Target, a Toprim domain-containing protein (possibly a single domain of it): MNILQQNIEFNKFLFDFINQLNSEYINGAIILVEGKKDTNALVSLGFIGKTIEYCNNNNLSKIELKTQVYDKIIILFDYDAEGRRLTRKVLLRLNKTSIIELKYRRNLSFMSNNSIKRIEELSNFNPYIVLTENFI

Starting nanobody: EVQLVESGGGLVQPGGSLRLSCTTSTSNAVFWIMGWYRQAPGKQRELVASIYTNDNIKYADSMKGRFTISRDNARNTVFLEMNNLTTEDTAVYYCNAVLFIRGRGLQNYWGQGTQVTVSS

This is the structural model for those sequences.
């Protein structure tokens, strides 16, 4: 497989992925990530919204309180064992009272061919290289 | 239609200060990055400073310490405070913004530029 073609396809996916997250945020969704580095990675790709960082709250009751004002919760935890555990933990607690969206997590894993293990790794990509050429 | 409105340029003596401002023309956009570039005659346009929607800031190495970028939380306005100006800072300064626009996604905009001239 041509590695250059994979990078082009993945960068096109990332461009759409971020614009979809921005639309979700404007429409009342909130993104849940593990920590500040994950938030910074999303912002580095063009995310214009805010996140809730699990590590800052470290309590499902606090997470539930902060997320209850949003129409939808998008889970973007890391793909390692801890991230999978946290995803299940939040899903089991909040699925009865909130709309939980996992498709962005699933699509990111699929389109990266499982090569992304941590959300913070997204900062290694620049799908907007043409638009931001003079920023870097 | 989105426009960037720049102000604050002009003529200043060496060692002086100026404050540039840039305002987006719409409330229906959310910025991702706003900032300032400059272009001196015969040179390539270069980054001066940028600010991200999460308040992360990037300065060009040569401007660090002399220039300060900031924003107005209540308005889509970004400021560049320029101190201890030298003749080498003479350039046209351009506002740049990447804004998220409902239905269109992230879009890149440039201002028309404002002249800064440092001369005794």
């Amino acid at each position: 497989m041509n590695i250059l073609q994979q990078n082009i396809e993945f960068n096109k996916f990332l461009f759409d992925f971020i614009n979809q997250l921005n639309s979700e945020y404007i429409n009342g969704a909130i993104i849940l990530v593990e920590g500040k580095k994950d938030t910074n990675a999303l912002v580095s790709l063009g995310f214009i919204g805010k996140t809730i960082e699990y590590c800052n709250n470290n309590n499902l009751s606090k997470i539930e309180l902060k997320t209850q004002v949003y129409d939808k919760i998008i889970i973007l935890f890391d793909y390692d064992a801890e991230g999978r555990r946290l995803t299940r933990k939040v899903l089991l607690r909040l699925n009865k009272t909130s709309i939980i969206e996992l498709k962005y997590r699933r699509n990111l894993s699929f389109m990266s061919n499982n090569s992304i293990k941590r959300i913070e790794e997204l900062s290694n990509f620049n799908p907007y290289i043409v638009l931001t050429e003079n920023f870097i | 239609e989105v426009q960037l409105v720049e102000s604050g340029g002009g003529l200043v003596q060496p060692g002086g200060s100026l404050r540039l401002s840039c305002t987006t023309s719409t409330s229906n956009a959310v910025f991702w990055i706003m900032g300032w570039y400059r272009q001196a005659p015969g040179k390539q346009r270069e980054l001066v400073a940028s600010i991200y929607t999460n308040d992360n800031i990037k300065y060009a190495d040569s401007m660090k310490g002399r220039f300060t970028i900031s924003r107005d939380n209540a308005r889509n306005t970004v400021f560049l405070e320029m101190n201890n100006l030298t003749t080498e800072d003479t350039a046209v300064y351009y506002c740049n913004a990447v804004l998220f626009i409902r239905g269109r996604g992230l879009q890149n905009y440039w201002g028309q530029g404002t002249q800064v001239t440092v001369s005794s």

The site comprised helical target residues, including F15, N19, N22, I26, N40, V43, S44 and Y128, and the loop residues G46, I48 and N126. All structures and outcomes described here were computed from predicted interfaces, and none was measured. Numbering is sequential along each chain, without an antibody scheme.

## Variant 1

L106->F, in CDR3, made predicted binding much weaker. The leucine had rested against target G46 and Y128, with its backbone hydrogen-bonded to N19. The variant could not be placed reliably, suggesting that a rigid ring fitted this space poorly.

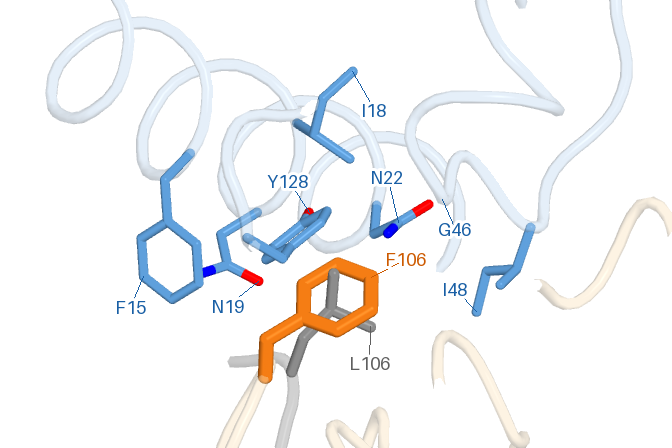
L106->F near target N19, G46 and Y128, with the old side chain gray, the new one orange and target residues blue. Each close-up shows one of several predicted models, with close polar atoms joined by dashes; the text goes by what most predictions agree on, which may be fewer bonds.

## Variant 2

With V30->D, K58->A, F100->Q and N108->Q, the design ranked far lower. No dependable pose emerged. Binder V30 and F100 had both contacted target I48, so polar replacements may have disrupted hydrophobic packing. K58 and N108 had only grazed the target.

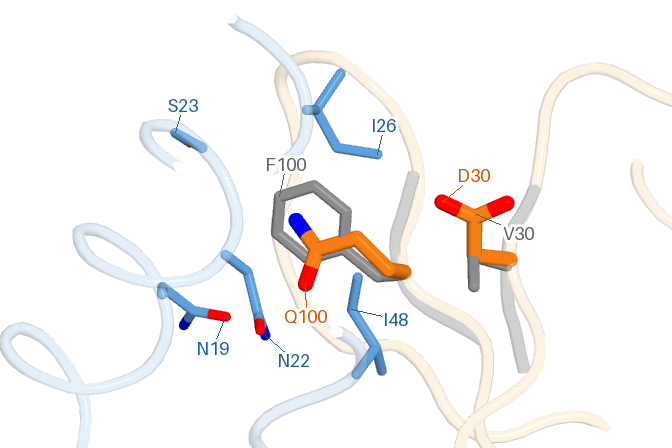
F100->Q and V30->D overlaid on the earlier pose, near target N22, I26 and I48.

## Variant 3

L106->I was predicted to be strongly deleterious, leaving the binding mode uncertain. Isoleucine matches leucine in size but branches closer to the backbone, so the fit against target G46 and Y128 probably depended on shape as well as hydrophobicity.

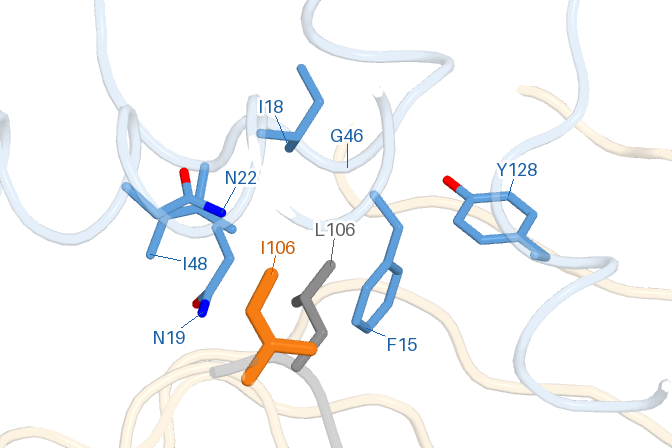
L106->I near target N19, G46 and Y128.

## Variant 4

W32->L, V98->D, F100->S and G105->Q together were predicted to impair binding severely. No convincing complex formed. The binder lost the rings lying against target G46 (W32) and I26 (F100), while V98 and G105 had made little or no contact. Their effects could not be separated.

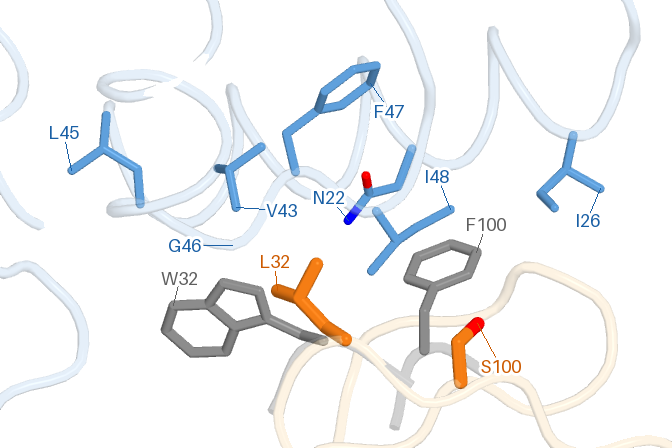
W32->L and F100->S overlaid on the earlier pose, near target I26, V43 and G46.

## Variant 5

F100->Q alone ranked far lower and gave no trustworthy pose. This CDR3 phenylalanine had covered target N22, S23, I26 and I48. A flexible polar amide presumably could not replace its broad nonpolar face against the isoleucines.

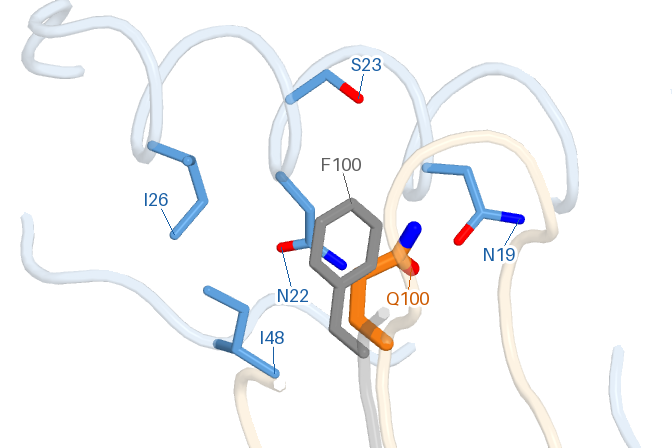
F100->Q overlaid on the earlier pose, near target N22, S23, I26 and I48.

## Variant 6

V30->Y, in CDR1, was predicted to improve binding. Valine had contacted target I48, whereas tyrosine also reached I26, plausibly covering more of the hydrophobic patch beside binder F100. This became the best design so far.

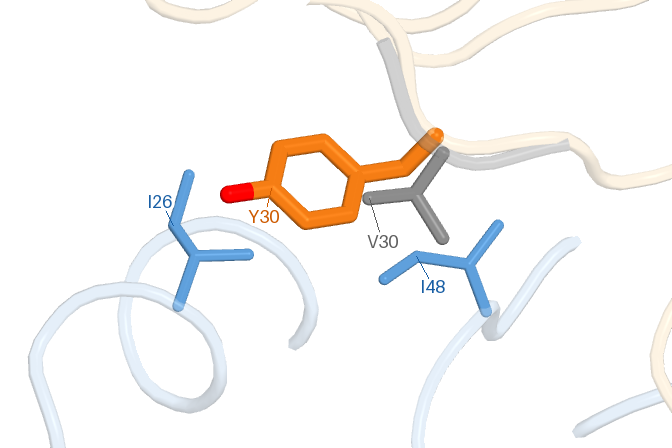
V30->Y near target I26 and I48.

## Variant 7

After Y30->D, F100->I, R102->W and L106->R, the modelled interface deteriorated sharply, and the pose was unresolved. Charges replaced two binder side chains that had packed against the target, the F100 ring disappeared, and R102 was no longer available to hydrogen-bond to target N27. Any of these could have contributed.

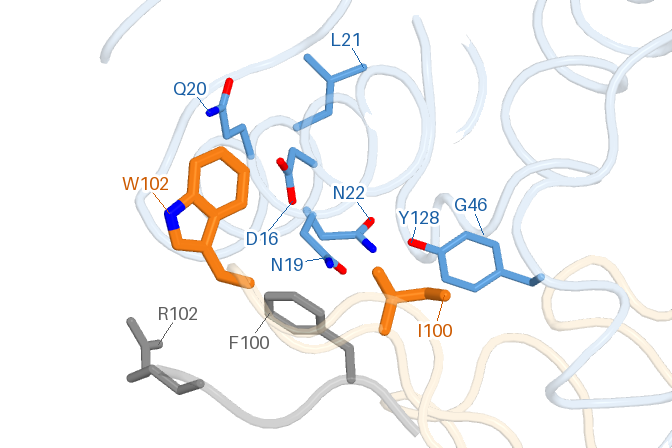
F100->I and R102->W overlaid on the earlier pose, near target N19, N22 and Y128.

## Variant 8

W32->A, in CDR1, gave stronger predicted binding. Tryptophan had hydrogen-bonded to the backbone of target V43 and contacted L45, G46, I48 and Y128, while alanine touched only G46. The pose shifted, however, and binder Y52 gained contact with target S44. Removing the bulky ring may have let the nanobody settle more favorably. The mutation was carried forward with Y30.

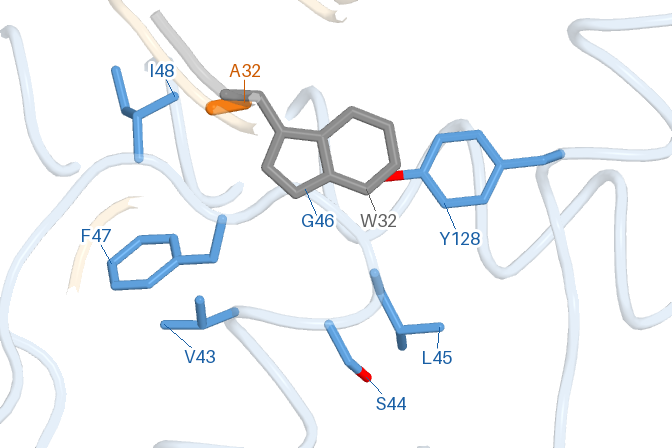
W32->A near target V43, L45, G46 and Y128.

## Variant 9

The combination of Y52->E, R102->M, G105->R and N108->T ranked much lower. The pose moved, and none of the new residues held a stable contact. The losses included binder Y52 against target V43 and S44, R102 against I26 and N27, and N108 against F135.

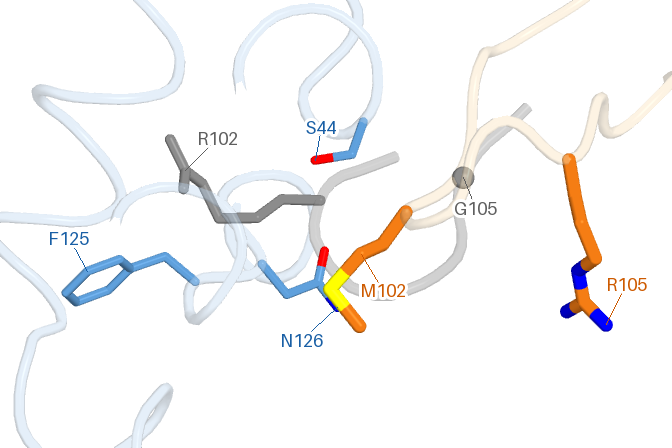
R102->M and G105->R near target S44, F125 and N126, with the old binder overlaid on the new pose.

## Variant 10

L106->F, now alongside Y30 and A32, was predicted to be highly deleterious. Phenylalanine kept leucine's contacts with target F15 and G46 and its backbone hydrogen bond to N19, and added packing against I18, N19 and Y128. These contacts did not explain the decline, although crowding was a possibility.

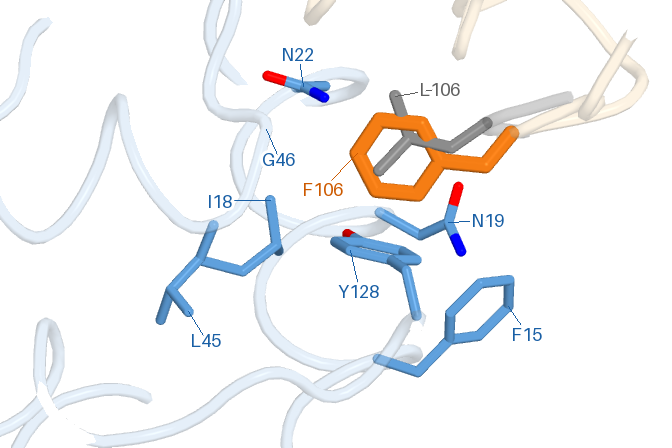
L106->F near target F15, I18, N19, G46 and Y128.

## Variant 11

With A32->I, I33->V, Y52->R and F100->I, predicted binding was far weaker. No credible pose was found. The mutations added bulk beside target G46 and removed the rings facing V43 and S44 (Y52) and I26 and I48 (F100), any of which might have mattered. Binder I33 had made only marginal contact.

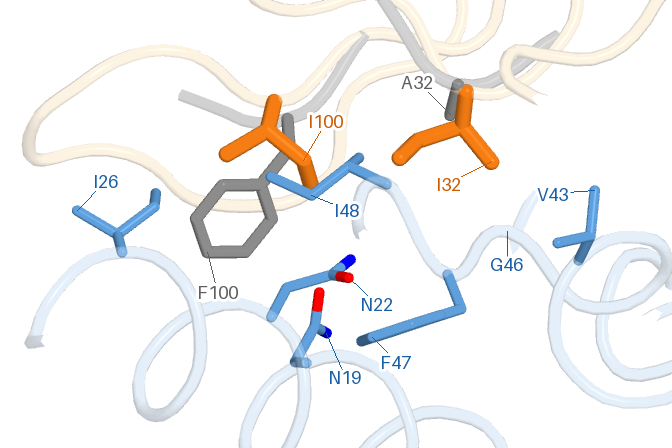
F100->I and A32->I overlaid on the earlier pose, near target I26, G46 and I48.

## Variant 12

Y30->W, Y52->K, R104->G and Y109->W jointly ranked far below the best design so far. W30 preserved the contacts with target I26 and I48, while K52 kept V43 but lost S44. Binder positions 104 and 109 stayed clear of the target, and Y37 and N96 gained contact with target F135. These modest changes did not readily account for so large a drop.

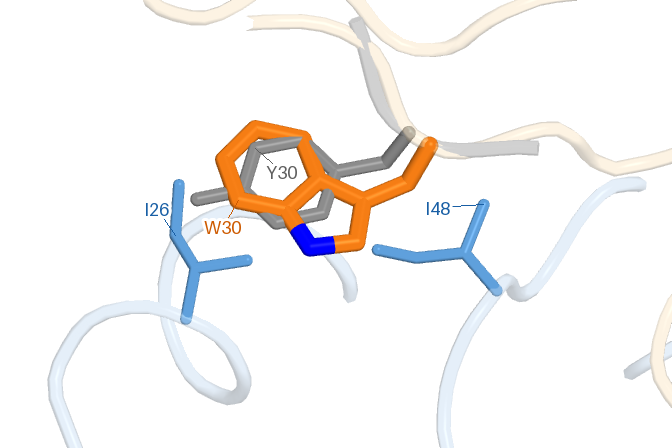
Y30->W near target I26 and I48.

## Variant 13

The modelled interface deteriorated greatly with Y30->V, I33->L, Q107->V and N108->W. Binder W108 extended from target F135 onto F15, Y128, L131 and T132, L33 packed against Y128, and V107 made no lasting contact. Meanwhile the pose shifted, V30 no longer reached target I26, and binder F100 lost N19. The large tryptophan may have displaced the binder, but it was not tested alone.

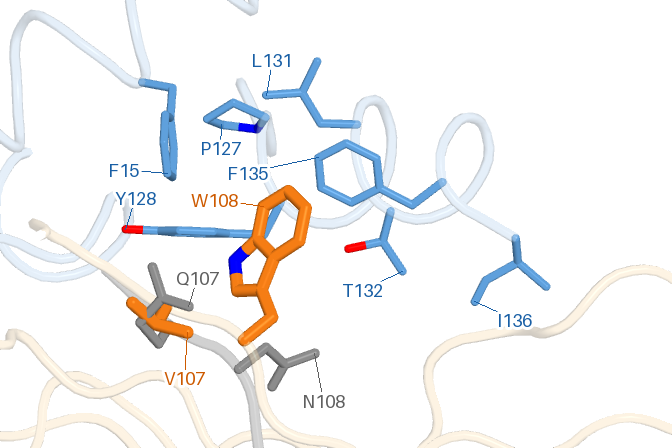
N108->W and Q107->V near target F15, Y128, L131, T132 and F135.

## Variant 14

N28->D, Y30->V, T53->N and N56->E were together predicted to be beneficial. Locally, contacts thinned: V30 only grazed target I48, N53 lost threonine's hydrogen bond to the F47 backbone, and E56 touched N40 without the earlier hydrogen bond. Binder position 28 remained out of contact.

The pose also shifted. Binder I33 packed against target G46, and framework Y37 hydrogen-bonded to N126 and contacted I129, although Y52, F100 and R102 lost some packing. The gain may have come from this repositioning, but no single mutation could be credited. All four were carried forward with A32.

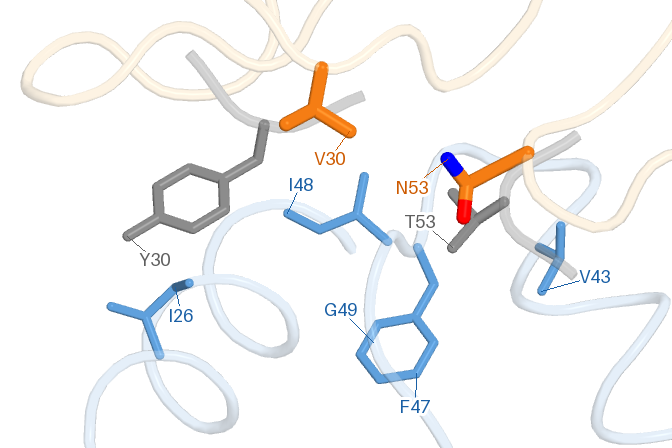
T53->N and Y30->V near target I26, V43, F47 and I48.

## Variant 15

N53->K, in CDR2, was predicted to be neutral and was not retained. Asparagine had brushed target V43 and I48, whereas lysine packed against I48, probably through its aliphatic stem. That closer contact brought no evident advantage.

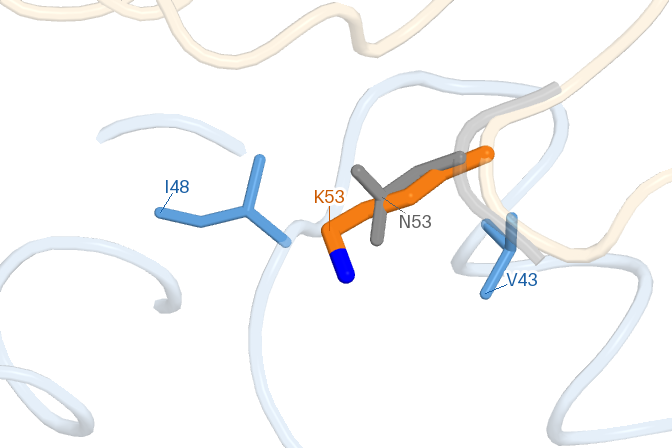
N53->K near target V43 and I48.

## Variant 16

N54->I, in CDR2, was predicted to impair binding substantially. Isoleucine still contacted target V43 but could not form asparagine's hydrogen bond to N40. Elsewhere, binder Y52 regained V43, but R45 lost target I129 and E133, and N108 lost its hydrogen bond to the Y128 backbone. The N40 bond may therefore have helped to orient the whole nanobody.

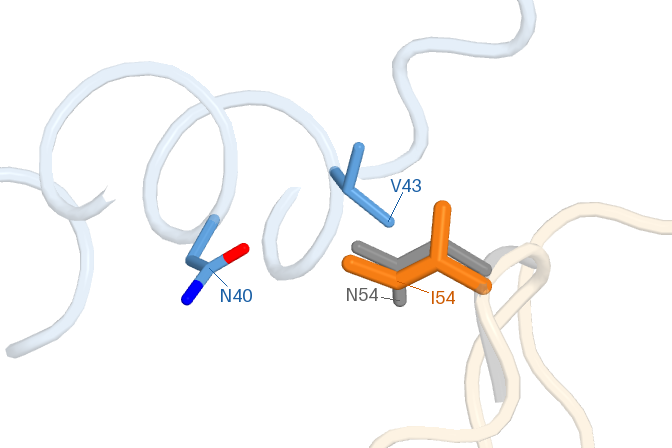
N54->I near target N40 and V43.

## Variant 17

K58->H, in CDR2, left the ranking essentially unchanged and was not adopted. Lysine had grazed target S123, and histidine made no persistent contact. Binder E56 gained a salt bridge to target K36 and Y52 regained V43, perhaps offsetting the lost hydrogen bond between the binder's R45 backbone and target E133.

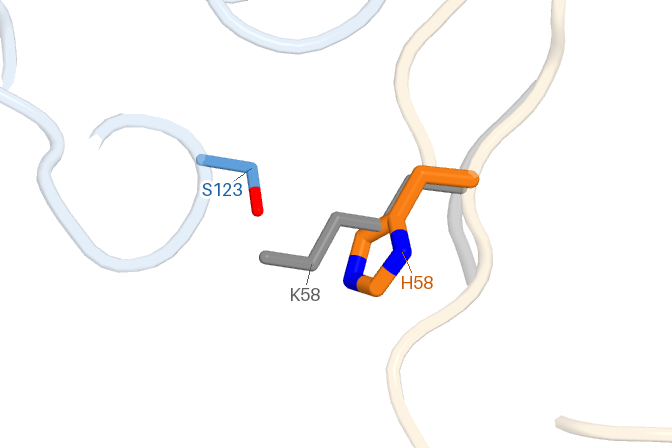
K58->H near target S123.

## Final design and target preferences

The best design overall was variant 14, which ranked far above the start and had a confidently predicted interface. It carried N28->D, W32->A, T53->N and N56->E, with position 30 back to valine.

Final sequence: EVQLVESGGGLVQPGGSLRLSCTTSTSDAVFAIMGWYRQAPGKQRELVASIYNNDEIKYADSMKGRFTISRDNARNTVFLEMNNLTTEDTAVYYCNAVLFIRGRGLQNYWGQGTQVTVSS

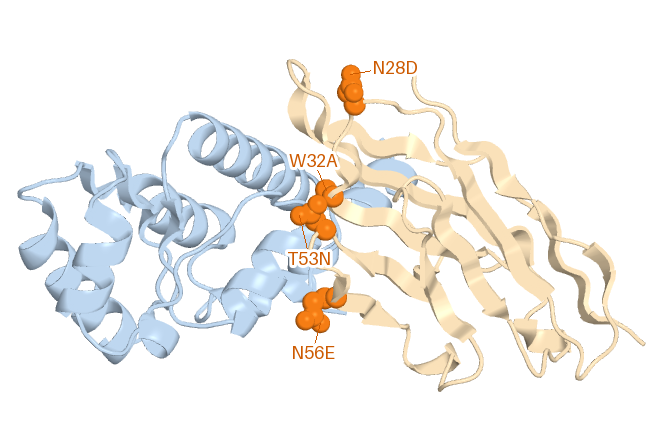
The final complex, with the target pale blue, the binder pale orange and side chains that differ from the start as orange spheres.

The predictions favored three anchors on the binder: an aromatic F100 against target N22, I26 and I48; leucine specifically at 106, against F15, I18, N19 and G46; and a hydrogen-bonding N54 facing N40. Beside target G46, a small alanine at binder position 32 was preferred to tryptophan.

Binder I33 and V98 provided hydrophobic contact with target Y128, and N108 hydrogen-bonded to its backbone. Y52 lay against target S44, while framework Y37, R45 and W110 engaged the stretch from N126 to E133. None of these was mutated alone, so their individual importance remained uncertain. Positions 53 and 58 tolerated the substitutions tried, and tyrosine at 30 helped early but proved dispensable.

The predictions argued against a polar residue at 100, phenylalanine or isoleucine at 106, and a hydrophobic replacement at 54. They also cautioned against adding bulk merely to gain contacts, since the overall seating of the nanobody appeared to matter more.